The target is a bacterial spore germination immunoglobulin-like domain-containing protein from Chloroflexota.

Target sequence: MPASALPTRLLLFCALWLGACSLAKPSPTPLPSPTPAIPQVQILFPAHNQQVIEGLVFDIDILARDAAQGIARIELHVDGELAQAIESEADALNEFRVTMNWFAKGIGWHKFEARAYRPNGEPSQAAIIALEVVPAP

Starting minibinder sequence: SERARRQRERLLRIIREARERYPGDSEAAEEVYEELIEAVRAIGDDEDAFEELAMEFYDFLKDFIPDPEERFRYLQRLAAQ

All structures and effects on binding described here were computed, not measured.

The binder mutation Y58→S was predicted to impair binding relative to the starting design, which served as the reference until a mutant improved on it. From helix 3, tyrosine had lain against target V57, D59 and N101 and hydrogen-bonded to D59. Serine reached only V57, suggesting that this site needed a larger side chain.

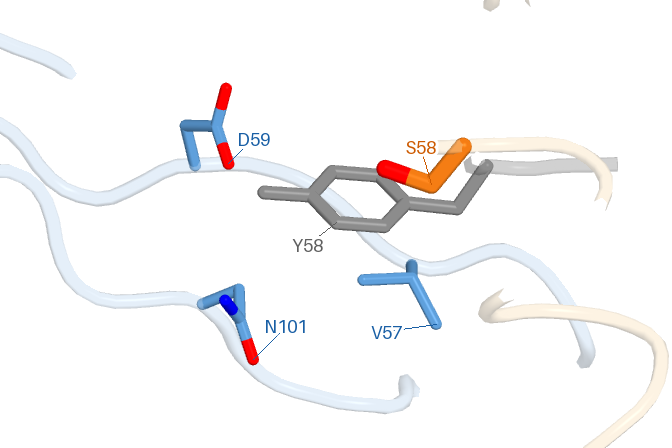
Binder Y58→S beside target V57, D59 and N101, with the old side chain gray, the new one orange and target residues blue. Only one of the repeated predictions is pictured each time, with dashes for its possible hydrogen bonds; some don't hold up in repeat predictions, and the text doesn't count them.

The double mutant E51→V/L78→V diminished predicted binding. Position 51 still touched target F103, and position 78 still only grazed target I53 and P137, although binder A54 lost contact with target L56. Valine favors helices less than either original residue, a possible cost, but the two mutations could not be judged separately.

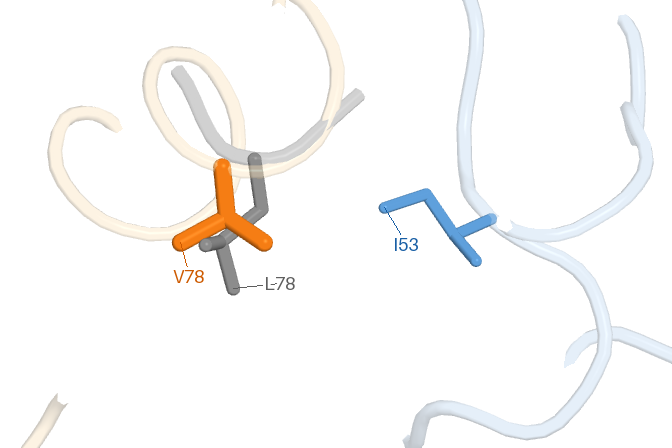
Binder L78→V near target I53.

P68→V, in helix 4, was predicted to impair binding severely. Proline had rested against target F45, whereas the mutant could not be placed reliably on the target. Valine, branched close to the backbone, may have fitted poorly at this point in the helix.

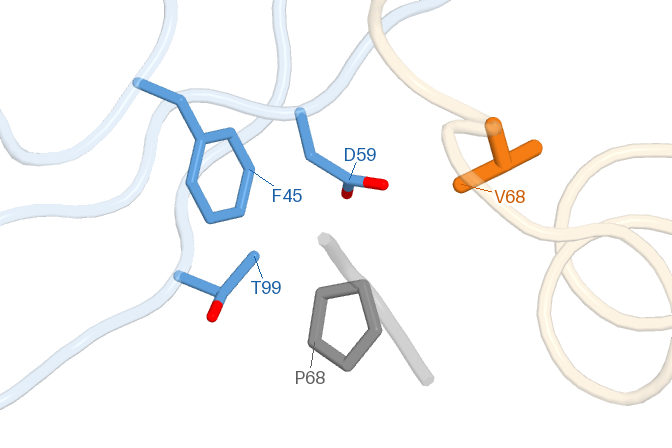
Binder P68→V, overlaid on the reference pose, with target F45, D59 and T99.

Y58→W was predicted to boost binding. Tryptophan kept the contacts with target V57, D59 and N101, including the hydrogen bond to D59, and its larger ring probably covered this stretch of strand more fully. Elsewhere, binder P68 gained target D59 and binder F72 gained target V52 and F58, while binder Y33, A54 and F57 left target L56. This mutant became the reference.

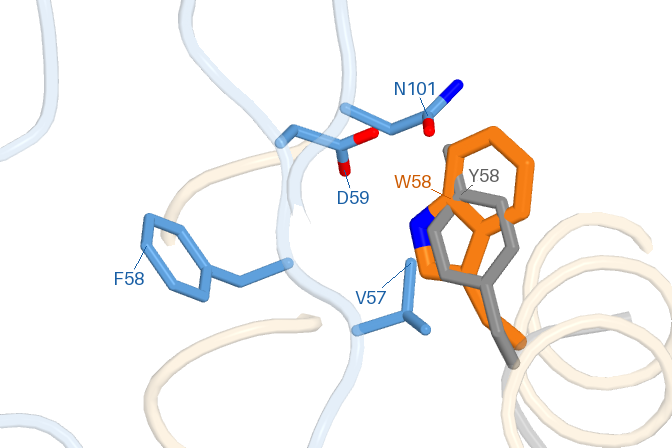
Binder Y58→W with target V57, F58, D59 and N101.

With Q76→D, predicted binding was greatly diminished. The glutamine, in helix 4, had hydrogen-bonded to the backbone of target Q51 and I53 and lain against V52 and I53. No dependable binding arrangement emerged for the mutant. Aspartate is shorter, charged and lacks the amide hydrogen donor, so it presumably could not serve the same backbone groups.

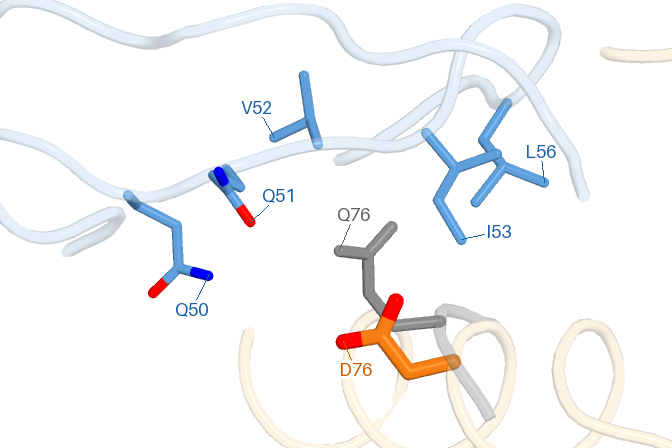
Binder Q76→D, overlaid on the reference pose, with target Q50, Q51, V52, I53 and L56.

E69→Q was predicted to impair binding. Glutamate and glutamine both touched target F45 from helix 4, so the contacts did not explain the loss.

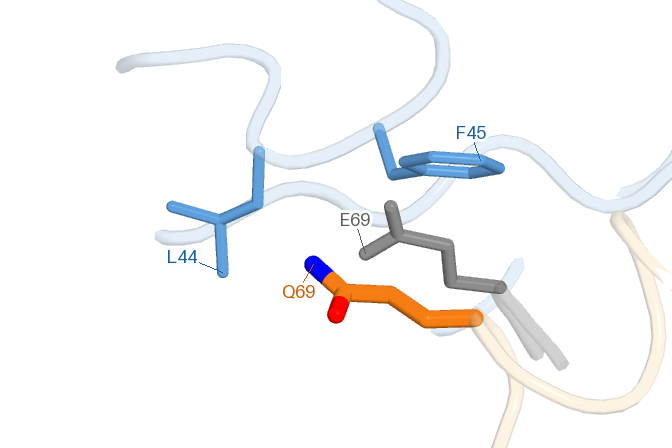
Binder E69→Q beside target L44 and F45.

Together, W58→F/F72→Q were predicted to diminish binding sharply. Phenylalanine at 58 retained the tryptophan's neighbors and added target F58, but could not hydrogen-bond to D59. In helix 4, F72 had nestled among target F45, Q50, V52 and F58, whereas glutamine made only glancing contacts. Binder Q76 also lost its hydrogen bond to target I53. Removing a ring from a largely hydrophobic patch was a plausible cause, though either mutation could have contributed.

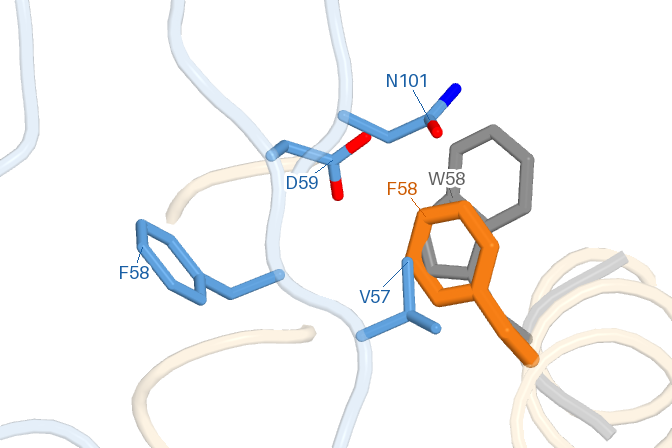
Binder W58→F with target V57, F58, D59 and N101.

The mutant M55→Q/L75→V was predicted to impair binding greatly. Methionine in helix 3 had lain across target V57 and N101, which the more polar glutamine merely brushed. Valine in helix 4 still met target L56, as leucine had. Both mutations reduced hydrophobic surface, which may explain their joint cost.

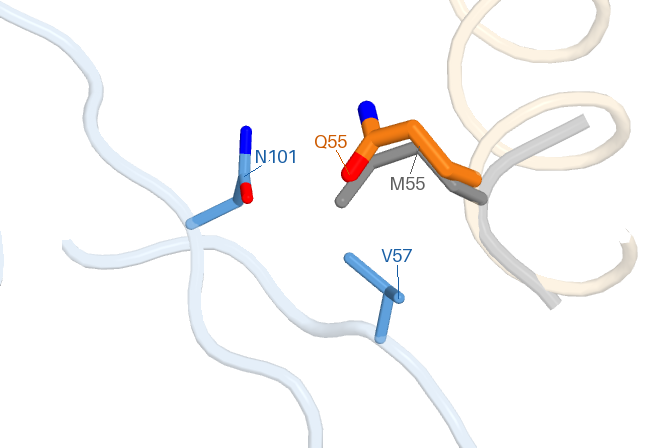
Binder M55→Q beside target V57 and N101.

For E51→Y/L75→K, the prediction was a large loss of binding. The original residues had contacted target F103 and L56, respectively, but the mutant had no trustworthy position on the target. A lysine charge beside hydrophobic L56 could have been unfavorable, as could the bulk of tyrosine.

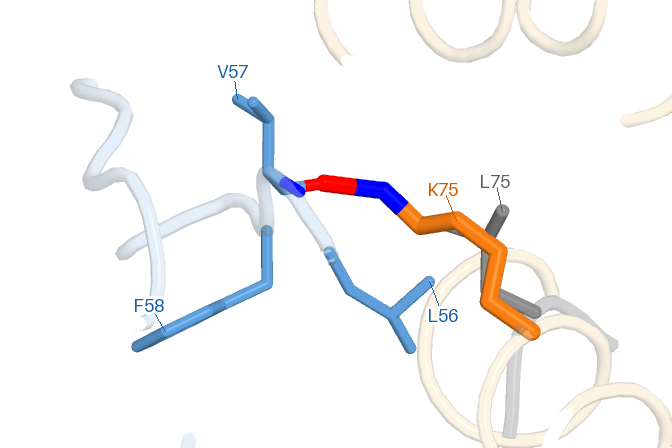
Binder L75→K with target L56, V57 and F58.

P68→M was predicted to improve binding. Proline had touched only target D59 in the reference, while methionine reached F45, D59 and D61. Its long, unbranched chain apparently spanned a surface that neither proline nor valine suited. Binder Q76 also shifted a contact from target I53 to L56, and binder A80 met target P137. The new reference carried both W58 and M68.

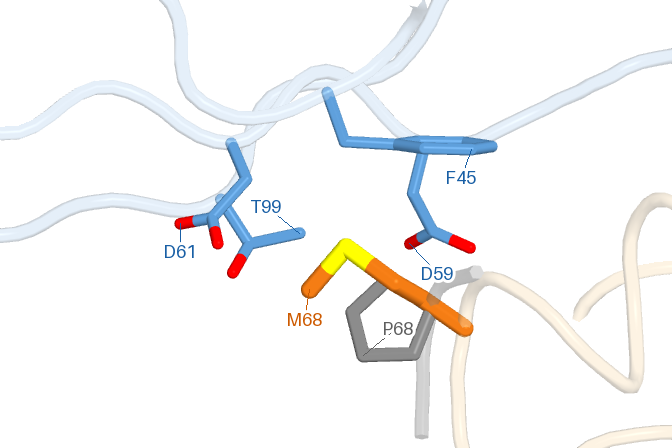
Binder P68→M with target F45, D59, D61 and T99.

W58→Y/E69→R diminished predicted binding. Tyrosine preserved the tryptophan's contacts, and arginine added a hydrogen bond to the backbone of target L44 while staying against F45. However, binder M55 lost target N101, and binder Q76 lost both its hydrogen bond to target I53 and its contact with L56. The result agreed with the earlier preference for tryptophan, without isolating either mutation.

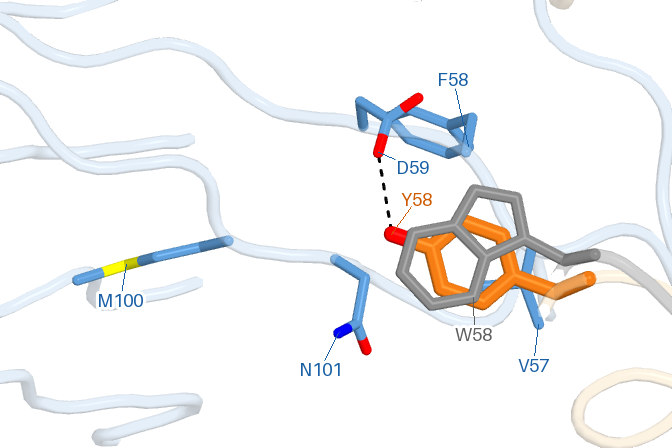
Binder W58→Y with target V57, F58, D59, M100 and N101.

Binding was predicted to be strongly impaired by M55→F/F72→H. Phenylalanine at 55 kept target V57 and N101, but histidine at 72 retained only F45, giving up Q50, V52 and F58. Binder Q76 lost its backbone hydrogen bonds, and binder L75 left target L56. The losses clustered on helix 4, hinting that the smaller, more polar ring was a poor substitute, although M55→F may have shared responsibility.

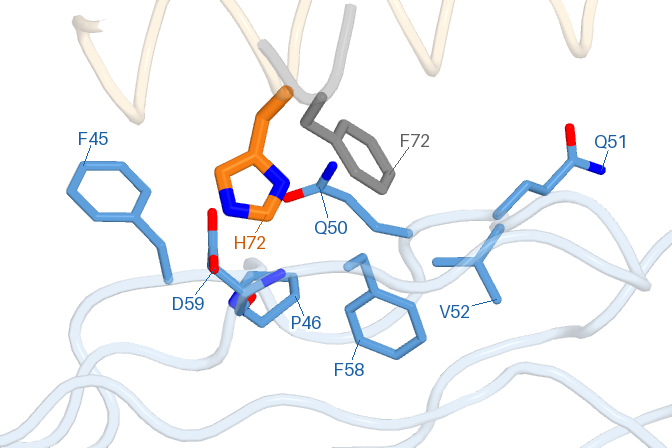
Binder F72→H with target F45, P46, Q50, Q51, V52, F58 and D59.

E47→Q left predicted binding essentially unchanged, and the reference was kept. Either residue, in helix 3, only skimmed target F103 and K105. Binder E51 formed a salt bridge with K105 in the mutant, perhaps making the charge at 47 dispensable.

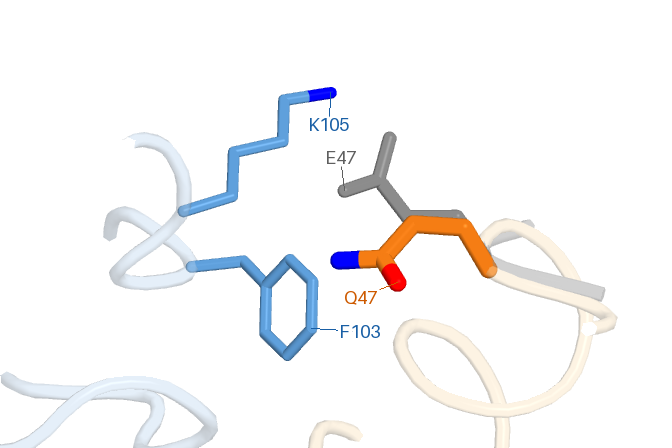
Binder E47→Q near target F103 and K105.

F50→Q was predicted to diminish binding substantially. From helix 3, phenylalanine had covered target G55 and F103, whereas glutamine lost G55 and scarcely reached F103. A flexible amide probably could not replace the contact between two aromatic rings.

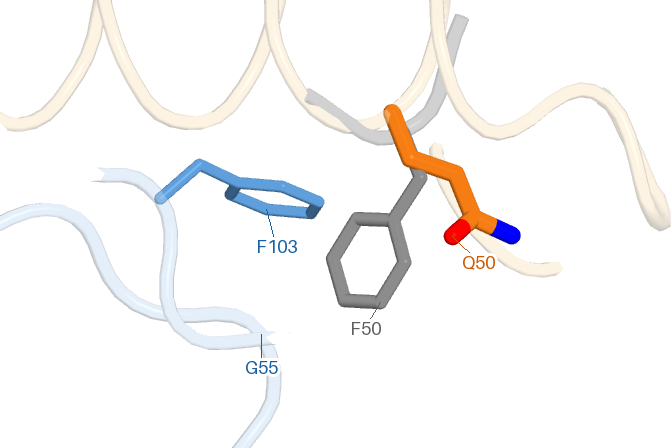
Binder F50→Q beside target G55 and F103.

The pair W58→Y/M68→F was predicted to impair binding severely. The reference residues had together engaged target F45, V57, D59, D61 and N101, but the mutant's placement was uncertain. Tyrosine at 58 had allowed a defined complex before, which cast suspicion on the rigid ring at 68, or on the combination.

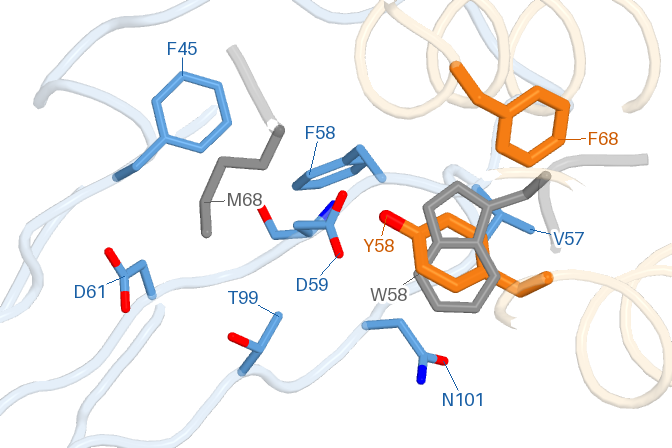
Binder W58→Y/M68→F, overlaid on the reference pose, with target F45, V57, F58, D59, D61, T99 and N101.

A steep fall in predicted binding followed F72→T. Threonine touched target F45 but not Q50, V52 or F58, and binder Q76 lost target L56. This single mutation showed that F72 mattered in its own right, most likely because a large hydrophobic ring filled the patch better than the polar replacements did.

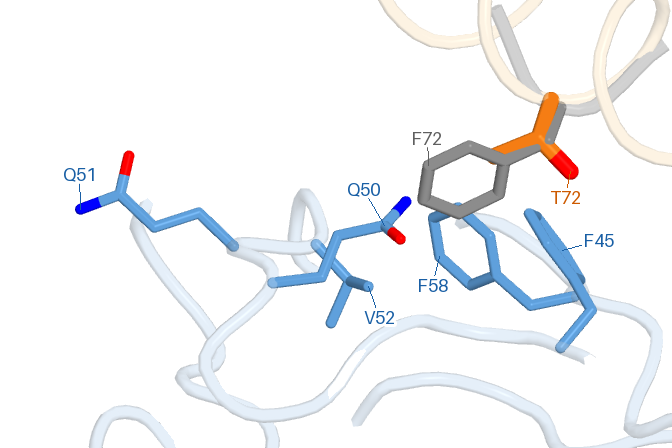
Binder F72→T with target F45, Q50, Q51, V52 and F58.

L11→F was predicted to have little effect on binding and was not retained. Neither side chain made lasting contact with the target from this position in helix 1.

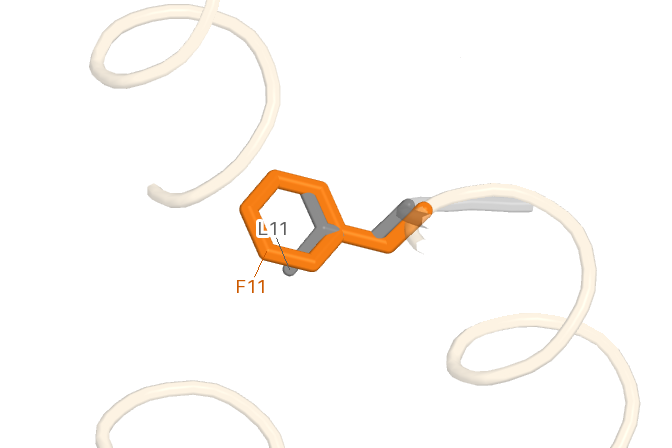
Binder L11→F, with no target residue close enough to be drawn.

F60→H/E69→R was predicted to boost binding. Position 60, in helix 3, had no stable target contact before or after. Arginine at 69 again lay against target F45 and hydrogen-bonded to the backbone of L44. On helix 1, binder R3 gained a salt bridge to target E54 and binder R10 met target A136, while binder E51 paired with target K105. These gains accompanied the loss of binder F50's contact with target G55 and binder W58's hydrogen bond to target D59. Arginine's reach may have helped, but it had also appeared in a poorer mutant, and histidine could have acted indirectly through the fold. Both mutations entered the reference.

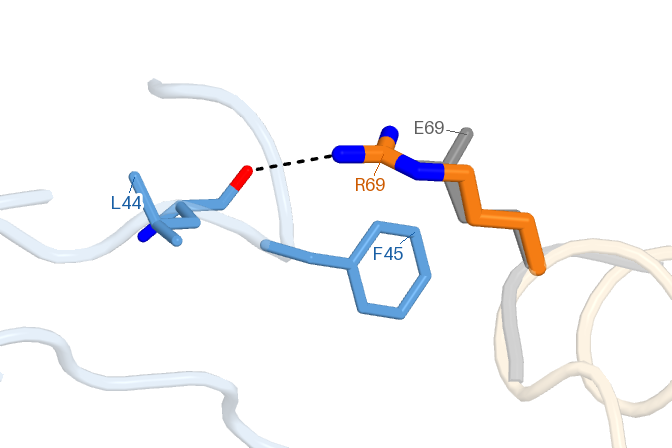
Binder E69→R beside target L44 and F45.

R10→L neither improved nor impaired predicted binding appreciably, so the reference stood. Leucine touched target A136 just as arginine had, suggesting that this contact in a target loop did not require a charge.

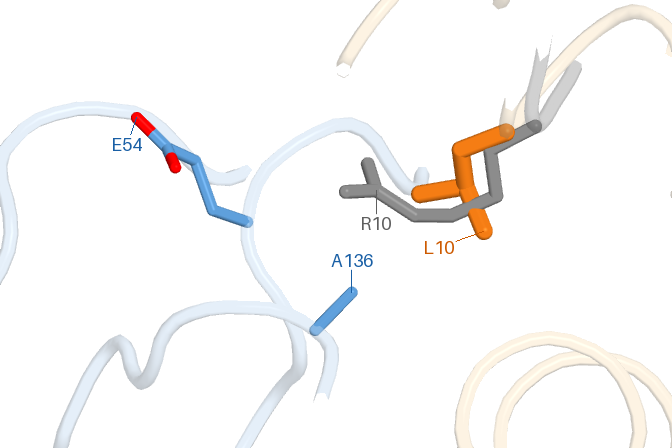
Binder R10→L near target E54 and A136.

The best design therefore combined Y58→W, F60→H, P68→M and E69→R. It was predicted to bind far better than the starting design, with a confidently modelled interface.

Final sequence: SERARRQRERLLRIIREARERYPGDSEAAEEVYEELIEAVRAIGDDEDAFEELAMEFWDHLKDFIPDMRERFRYLQRLAAQ

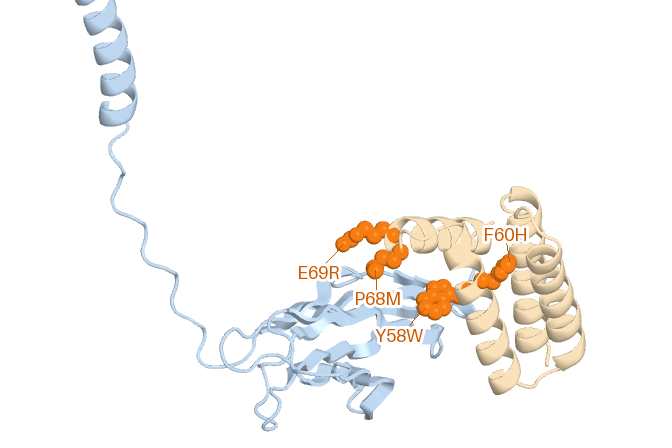
The final complex, with the target pale blue, the binder pale orange and side chains that differ from the start as orange spheres.

For this target, the predictions favored large hydrophobic side chains on binder helices 3 and 4, laid across the target's strands. The clearest preferences were phenylalanine at 50 against target F103, tryptophan at 58 over target V57, F58, D59 and N101, flexible methionine at 68 beside target F45, D59 and D61, and phenylalanine at 72 among target F45, Q50, V52 and F58. Binder M55 and L75 also seemed worth keeping, although they were changed only in double mutants.

Among polar residues, the predictions favored glutamine at 76 for hydrogen bonds to the backbone of target Q51 and I53. Arginine at 69, reaching the backbone of target L44, was favored only in combination with binder H60. Salt bridges from binder R3, E51 and R71 to target E54, K105 and D59, respectively, completed the modelled interface, though none was tested alone. Binder positions 10, 11 and 47 tolerated the mutations tried. The changes to avoid were small or polar replacements for the aromatic residues at 50, 58 and 72, valine at 68 and aspartate at 76.